Let's begin with an arginine. It juts from a helix of our target, a bacterial DUF5615 domain-containing protein, and two acidic side chains of our 85-residue starting minibinder reach toward it.

Here is the target: MRLLIDAQLSGRRIARPLLLDGHDVLALSDRPDLDGLADPGVLALAVAEDRILVTRNSRDFSPLLREWAEAGRAHAGCVLIWTFRGSDYGPIIEGLRRLLAERPEQSAWRDLTIAL

And here is the starting binder: DYHRVVEDVQVVDSDIRFRVIVEVDGNVLGIKIYDMDGNFLAIKFKRLTGDPKRFEATAYANHEGNLYTAVIRQTGDTITIDIYQ

Here is the predicted structure of the unmutated complex.
Amino acid sequence: MRLLIDAQLSGRRIARPLLLDGHDVLALSDRPDLDGLADPGVLALAVAEDRILVTRNSRDFSPLLREWAEAGRAHAGCVLIWTFRGSDYGPIIEGLRRLLAERPEQSAWRDLTIAL
Amino acid sequence: DYHRVVEDVQVVDSDIRFRVIVEVDGNVLGIKIYDMDGNFLAIKFKRLTGDPKRFEATAYANHEGNLYTAVIRQTGDTITIDIYQ
């Protein structure tokens, strides 16, 4: 599965285990050349690269998702980390593994948003 | 055009309940799902291309390691919400 891990989440702690599972993971925390992208830019990047966005910024993300829907813009899927802190690596990894296994087709994530 | 419904919905064949908010604002459907403790579980926005009082949409909520499927239907003034594990 193709993923984009937002900069607020650790690439080493979260993205690395998913890479070892065989997923194609882009971690923004490992890409200083992409530093400073605002939430609309992060969502656009995820869509341009056909990646499921994983982020903890759920409160700021809700108005953006509404705006995209109103404009008829589709996204490639989103996981909003709600229950866990960014340092809760184990529960985040295990939750992501489950969500991805239950929907193993990339296209099935189009316009899908799930909280974790 | 605006309408909003809040319902506490029992999962089929379960004692588990979720709070579901269904909102239609112009041509945008919004669905939010919370557990009974107020934890946010799901959000979905969908552009409606036809009658805003006639639609079906699916949302998915992850709760305590289980994935639940919510089916939201509107026909006229009637909104029905079914949730399956």

That arginine is the target's R66. Near its helix runs a target strand, L112 to A115, where the binder's fourth strand attaches backbone to backbone, and beyond it lie the target's E102 and R103. Every structure and binding verdict here is a computed prediction, not a measurement. Each trial mutates the best design so far, which we'll call the template.

## Trial 1: F45R and N62V

The binder's F45, on its fourth strand, rests against the target's L65 and R66. Its N62, on the fifth, only grazes a patch around the target's L99 and I114. Versus the template, the variant with F45R and N62V is predicted to be by far the weaker binder.

No reliable complex emerges. Placing a positive charge beside the target's R66 is a plausible cause, but we can't separate the two mutations.

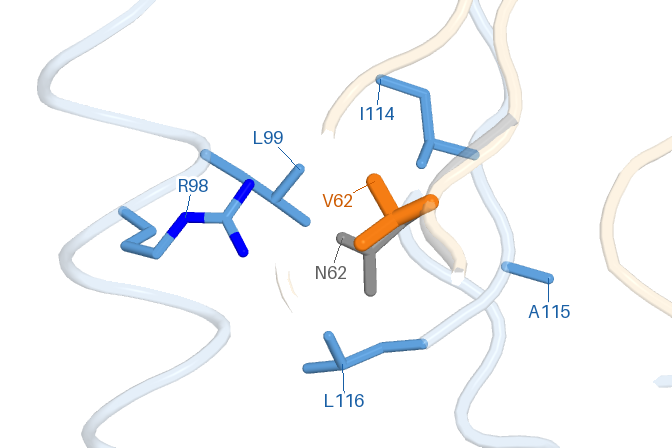
N62V is shown with target R98, L99 and I114, with the old side chain gray, the new one orange and the target's residues blue. Each close-up shows one of several predicted models, with close polar atoms joined by dashes; the description keeps to bonds found in a majority of the models.

## Trial 2: L41Y, N66H and L67K

The binder's L41 shares a backbone hydrogen bond with the target's A115. On the sixth strand, its N66 has no lasting partner, while its L67 leans on the target's E102. When this variant is compared with the template, its modelled binding is judged far worse.

The binder can't be placed with any certainty. You might expect lysine to suit a neighboring glutamate, but we have no contacts to tell us which mutation does the harm.

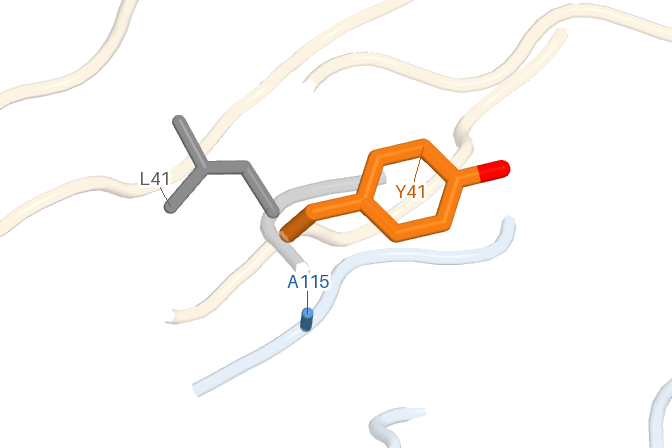
Here is L41Y, with the target's A115.

## Trial 3: F45D and N62T

Now the ring lying on the target's L65 and R66 becomes an aspartate, and the binder's lightly engaged N62 becomes a threonine. In the prediction, this pair seems to hurt binding badly.

Again there is no trustworthy arrangement to inspect. Aspartate could in principle pair with R66, but it is probably a poor cover for a leucine. The threonine may also contribute.

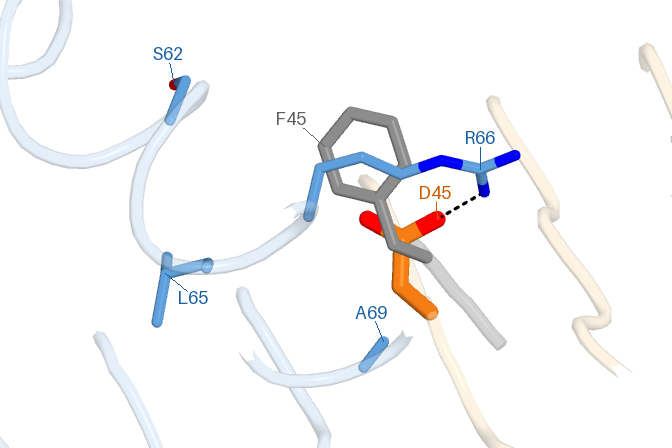
F45D appears with target S62, L65, R66 and A69.

## Trial 4: E23D and L67H

The binder's E23, on the second strand, forms a salt bridge with the target's R66, and E23D shortens it by one carbon. L67H puts a polar ring where leucine meets the target's E102. Predicted affinity after these mutations stands far below that of the template.

The model finds no convincing fit. The cause could be the acid's shorter reach, the loss of leucine's packing, or both.

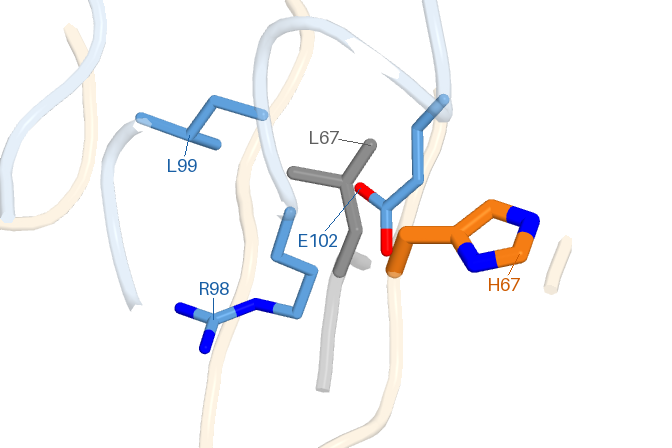
L67H is drawn with target R98, L99 and E102.

## Trial 5: V28R and N62E

The binder's V28, on the third strand, touches the target's E70, while its N62 skims the patch around the target's L99. Together, V28R and N62E are predicted to be strongly unfavorable for binding.

The binding geometry is once more uncertain. Perhaps a glutamate is costly beside that largely nonpolar patch, though the arginine could equally be responsible. Our template is still the starting design.

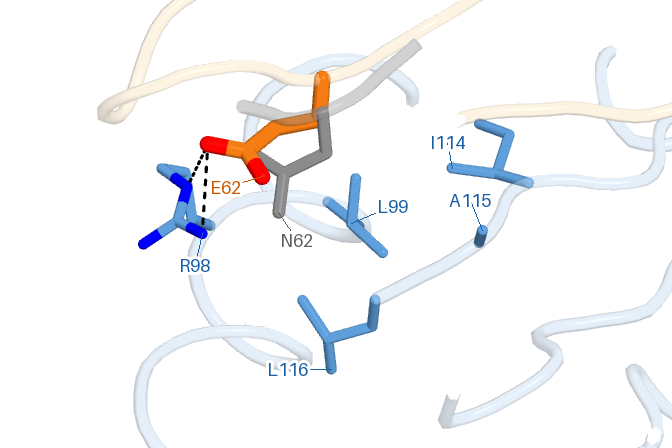
We see N62E with target R98, L99, I114 and L116.

## Trial 6: I43M

The binder's I43 sits on the fourth strand, touching S62 on the target's helix and T113 on its strand. Versus the template, the I43M variant is predicted to be much the stronger binder.

Methionine keeps both contacts, reaches the target's F61 and L65, and gains a backbone hydrogen bond with T113. Elsewhere, the binder's K32 now hydrogen bonds to the target's S62, and its R47 to the backbone of the target's E70. A longer, unbranched side chain probably fits between helix and strand in a way that lets the backbones pair more closely. We carry I43M forward.

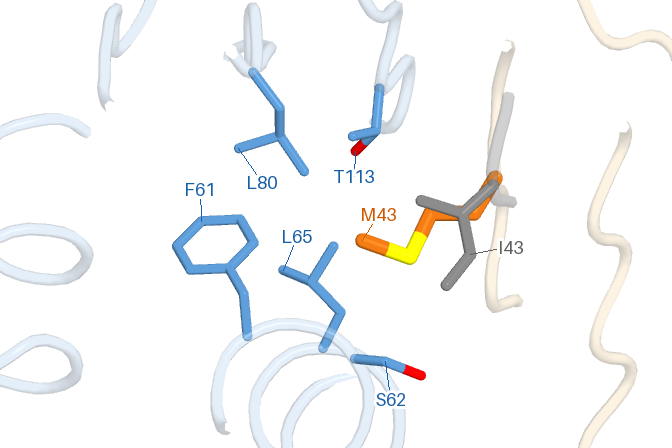
I43M is shown among target F61, S62, L65, L80 and T113.

## Trial 7: N62L

In this template, the binder's N62 touches the target's L99 and hydrogen bonds to the backbone of its A115. We set the N62L variant against the template, and its computed binding is judged about equivalent.

Leucine still meets L99 but cannot make that hydrogen bond, while the binder's Y60 gains one to the target's R103. The asparagine's bond looks dispensable, or else is compensated. The template stays.

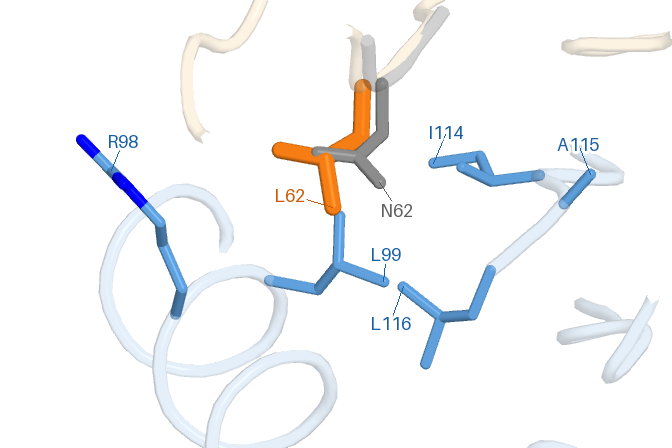
Here N62L appears with target L99, I114 and A115.

## Trial 8: Y60T and N62S

Both mutations shrink side chains on the fifth strand. The binder's Y60 lies against the target's R103 and L112, and its N62 engages the target's L99 and A115. By the prediction, Y60T with N62S seems to help binding.

T60 hydrogen bonds to R103, and the new serine only brushes the target's L99 and I114. The binder's K44 picks up the target's D111, although its M43 and F45 let go of the target's F61 and S62, respectively. Smaller polar residues may let the sheet settle differently, but neither can claim the credit alone. Both join the template.

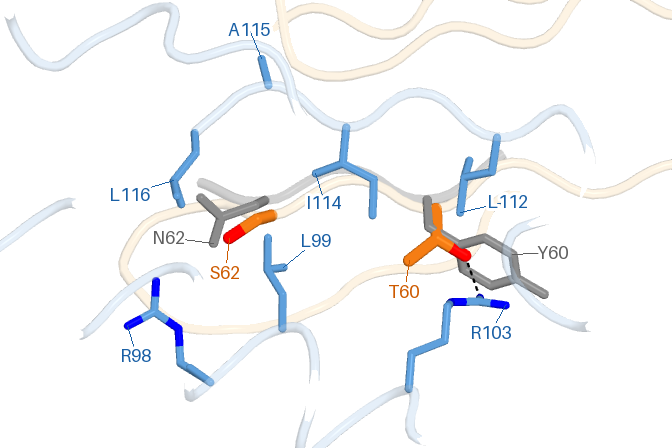
Y60T and N62S are drawn with target L99, R103, L112 and I114.

## Trial 9: V28I, F40L and M43L

The binder's V28 touches the target's E70, its loop residue F40 covers the target's W82 and A115, and its M43 meets the target's S62, L65 and T113. Expected affinity after these three hydrophobic swaps stands below that of the template.

Each new residue keeps those partners, and I28 adds the target's R66. Elsewhere some contacts form, but the binder's K32, K44 and R47 lose theirs with the target's S62, D111 and G72. Altered shapes may shift the binder, though the contacts single out no culprit. We keep the template.

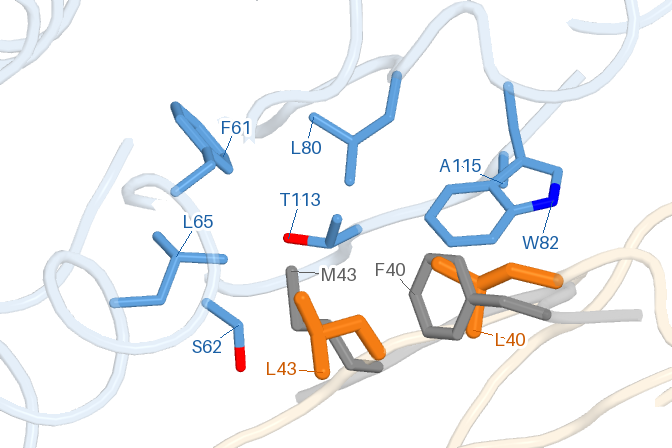
M43L and F40L appear with target S62, L65, W82, T113 and A115.

## Trial 10: F45M

Here we change only the binder's F45, replacing the ring on the target's L65 and R66 with a flexible chain. F45M is predicted to be roughly neutral for binding.

Methionine covers the same two residues. The binder's D25 gains a salt bridge with R66, and its K46 touches the target's D111. Apparently this position doesn't require an aromatic ring, but without a gain, F45 stays.

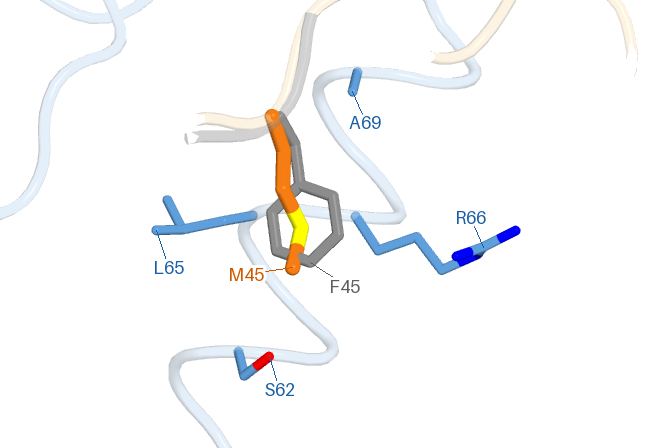
F45M is shown with target S62, L65, R66 and A69.

## Trial 11: F45Q

What about a polar, uncharged residue on that same L65 and R66 surface of the target? Versus the template, the F45Q variant is predicted to be about as good a binder.

Glutamine gives up L65, stays against R66 and hydrogen bonds to the backbone of the target's S62. The binder's D25 again bridges to R66. These polar contacts may offset the lost packing. The template is unchanged.

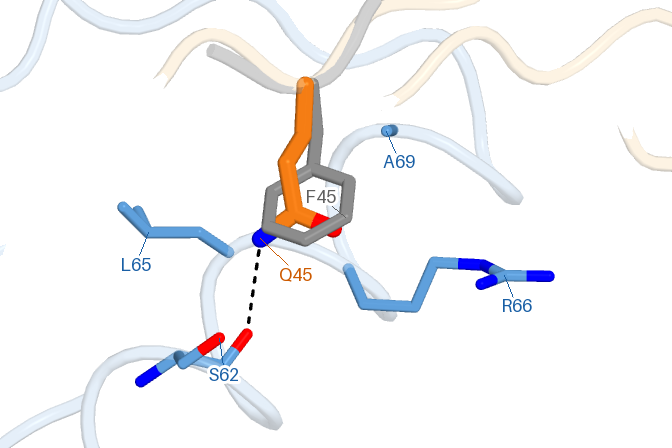
We see F45Q with target S62, L65, R66 and A69.

## Trial 12: A59V, L67V and I81A

The binder's A59 scarcely reaches the target's L112, its L67 rests on the target's E102, and its I81, on the seventh strand, has no consistent target contact. Weighed against the template, this variant's modelled binding is judged better.

V67 lies against both E102 and R103 of the target, while V59 and A81 remain peripheral. The binder's S62 hydrogen bonds to E102, its D25 replaces E23 as the partner of the target's R66, and its M43 slips off the target's L65. Compact valine may fit better at 67, but the other mutations could act through the binder's fold. All three go forward.

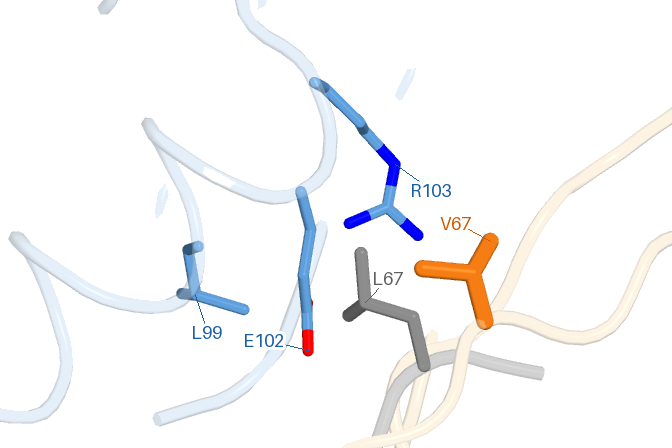
L67V is drawn with target L99, E102 and R103.

## Trial 13: L41K, F45Y and R47L

Along the binder's fourth strand, L41 pairs with the target's A115, F45 covers the target's L65 and R66, and R47 bonds to the target's E70 backbone and touches its G72. In the prediction, this trio seems to matter little for binding.

K41 keeps the backbone bond, which needs no particular side chain. Y45 preserves the packing and adds a hydrogen bond to the target's S62, whereas L47 loses its bond and makes only glancing contact. Gain and loss may cancel, and we keep none of them.

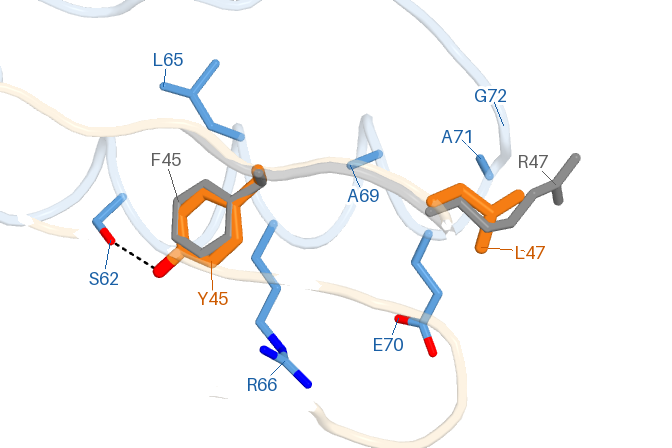
F45Y and R47L appear with target S62, L65, R66, E70 and G72.

## Trial 14: K46I and A61I

The binder's K46 just grazes the target's A69, as its A61 does the target's R103 and I114. Computed affinity after K46I and A61I stands about level with that of the template.

Both isoleucines remain marginal. The binder's K44 gains contact with the target's L112, and its D25 loses packing against the target's R66. Extra hydrophobic bulk seems to buy little where it hardly meets the target, so the template stands.

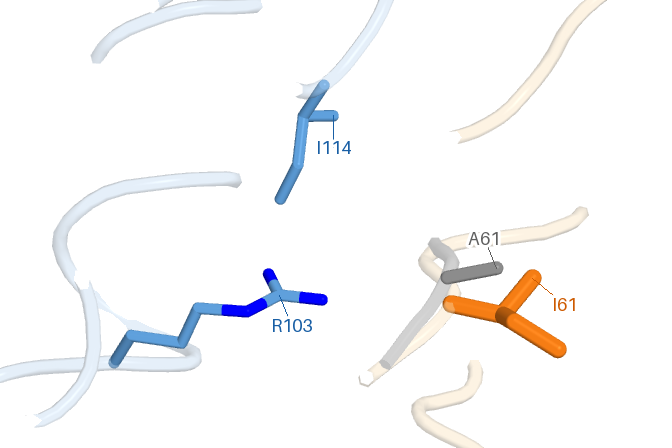
Here is A61I, with target R103 and I114.

## Trial 15: V67N

The binder's V67 sits against the target's E102 and R103, and we swap it for a polar residue of similar size. V67N is predicted to be unfavorable for binding.

Asparagine trades that packing for a hydrogen bond to R103. The binder's T60 now leans on R103, while its S62 switches a hydrogen bond from R103 to the target's R98. Charged side chains have nonpolar stems, and valine probably suits those better than an amide does. We retain V67.

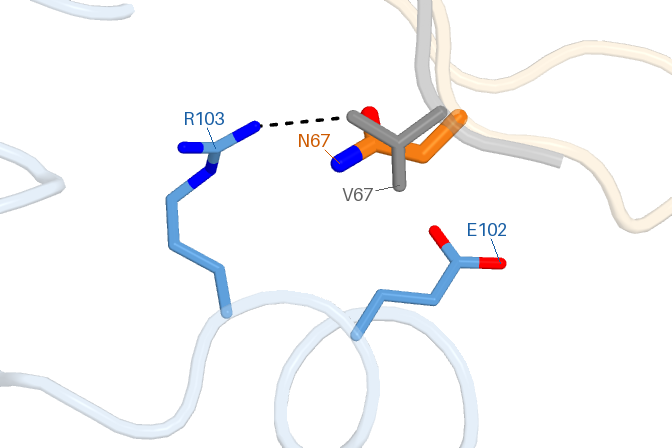
V67N is shown with target E102 and R103.

## Trial 16: T60S

The binder's T60 hydrogen bonds to the target's R103, and T60S removes its methyl group. Compared with the template, the variant's predicted binding is judged much the same.

Serine makes the same bond, which suggests that the methyl contributes little. T60 stays in the template.

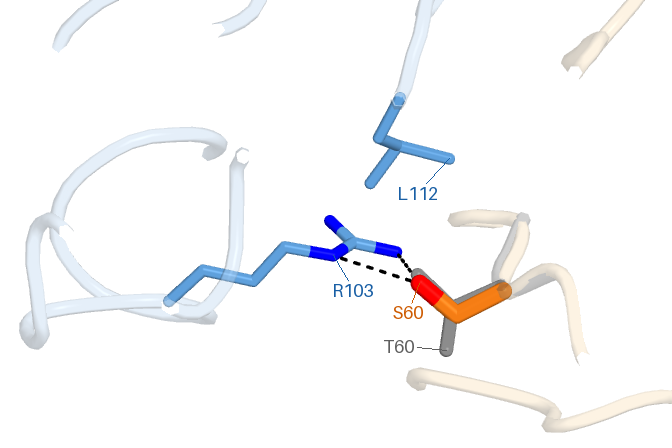
T60S appears with target R103 and L112.

## Trial 17: A42V, F45K and A61G

The binder's A42 lightly touches the target's T113 and I114, its A61 skims the target's R103 and I114, and its F45 covers the target's L65 and R66. According to the model, this combination seems to hurt binding severely.

No dependable complex is found. Lysine may be repelled by R66, in keeping with the trial that placed arginine here, but glycine could also loosen the fifth strand, and valine could crowd the fourth. None is kept.

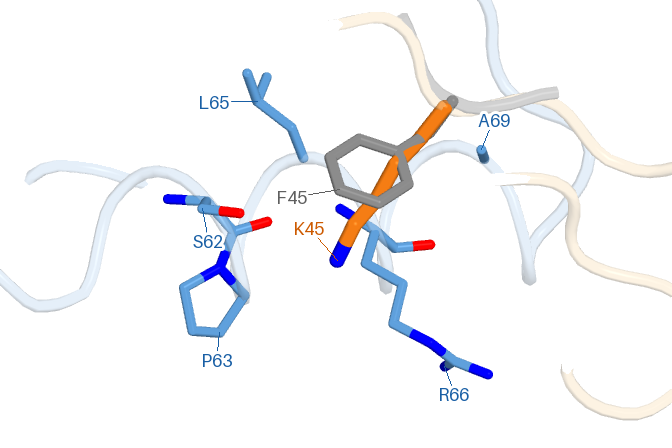
F45K is drawn with target S62, L65, R66 and A69.

## The resulting design

Our best design is the one from trial 12: DYHRVVEDVQVVDSDIRFRVIVEVDGNVLGIKIYDMDGNFLAMKFKRLTGDPKRFEATVTASHEGNVYTAVIRQTGDTITADIYQ

It carries I43M, A59V, Y60T, N62S, L67V and I81A. Its interface is modelled with confidence, and it is predicted to bind far better than the start.

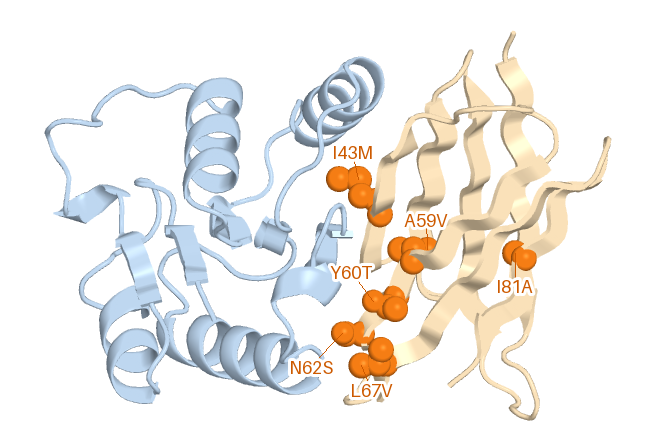
The whole final complex shows the target in pale blue and the binder in pale orange, with side chains that differ from the start as orange spheres.

So what does this target want? The predictions favor a binder strand that pairs with the target's T113 and A115 through the backbone at binder positions 43 and 41. Methionine at 43 is the clearest single preference, well ahead of isoleucine. Around it, the binder's F40 covers the target's W82, its D25 and V28 meet the target's R66, and its K32 and R47 hydrogen bond to that same helix, though none of these is tested alone.

At binder position 45, the predictions accept a sizeable uncharged side chain, whether phenylalanine, methionine or glutamine. Facing the target's E102 and R103, they favor valine at binder position 67 and small hydroxyl residues at 60 and 62, which arrive as a pair.

They argue against asparagine at 67 and, more tentatively, against either charge at 45, where every charged variant fares far worse but also carries other mutations. Above all, they favor side chains that fit the target's helices while leaving the two backbones free to pair.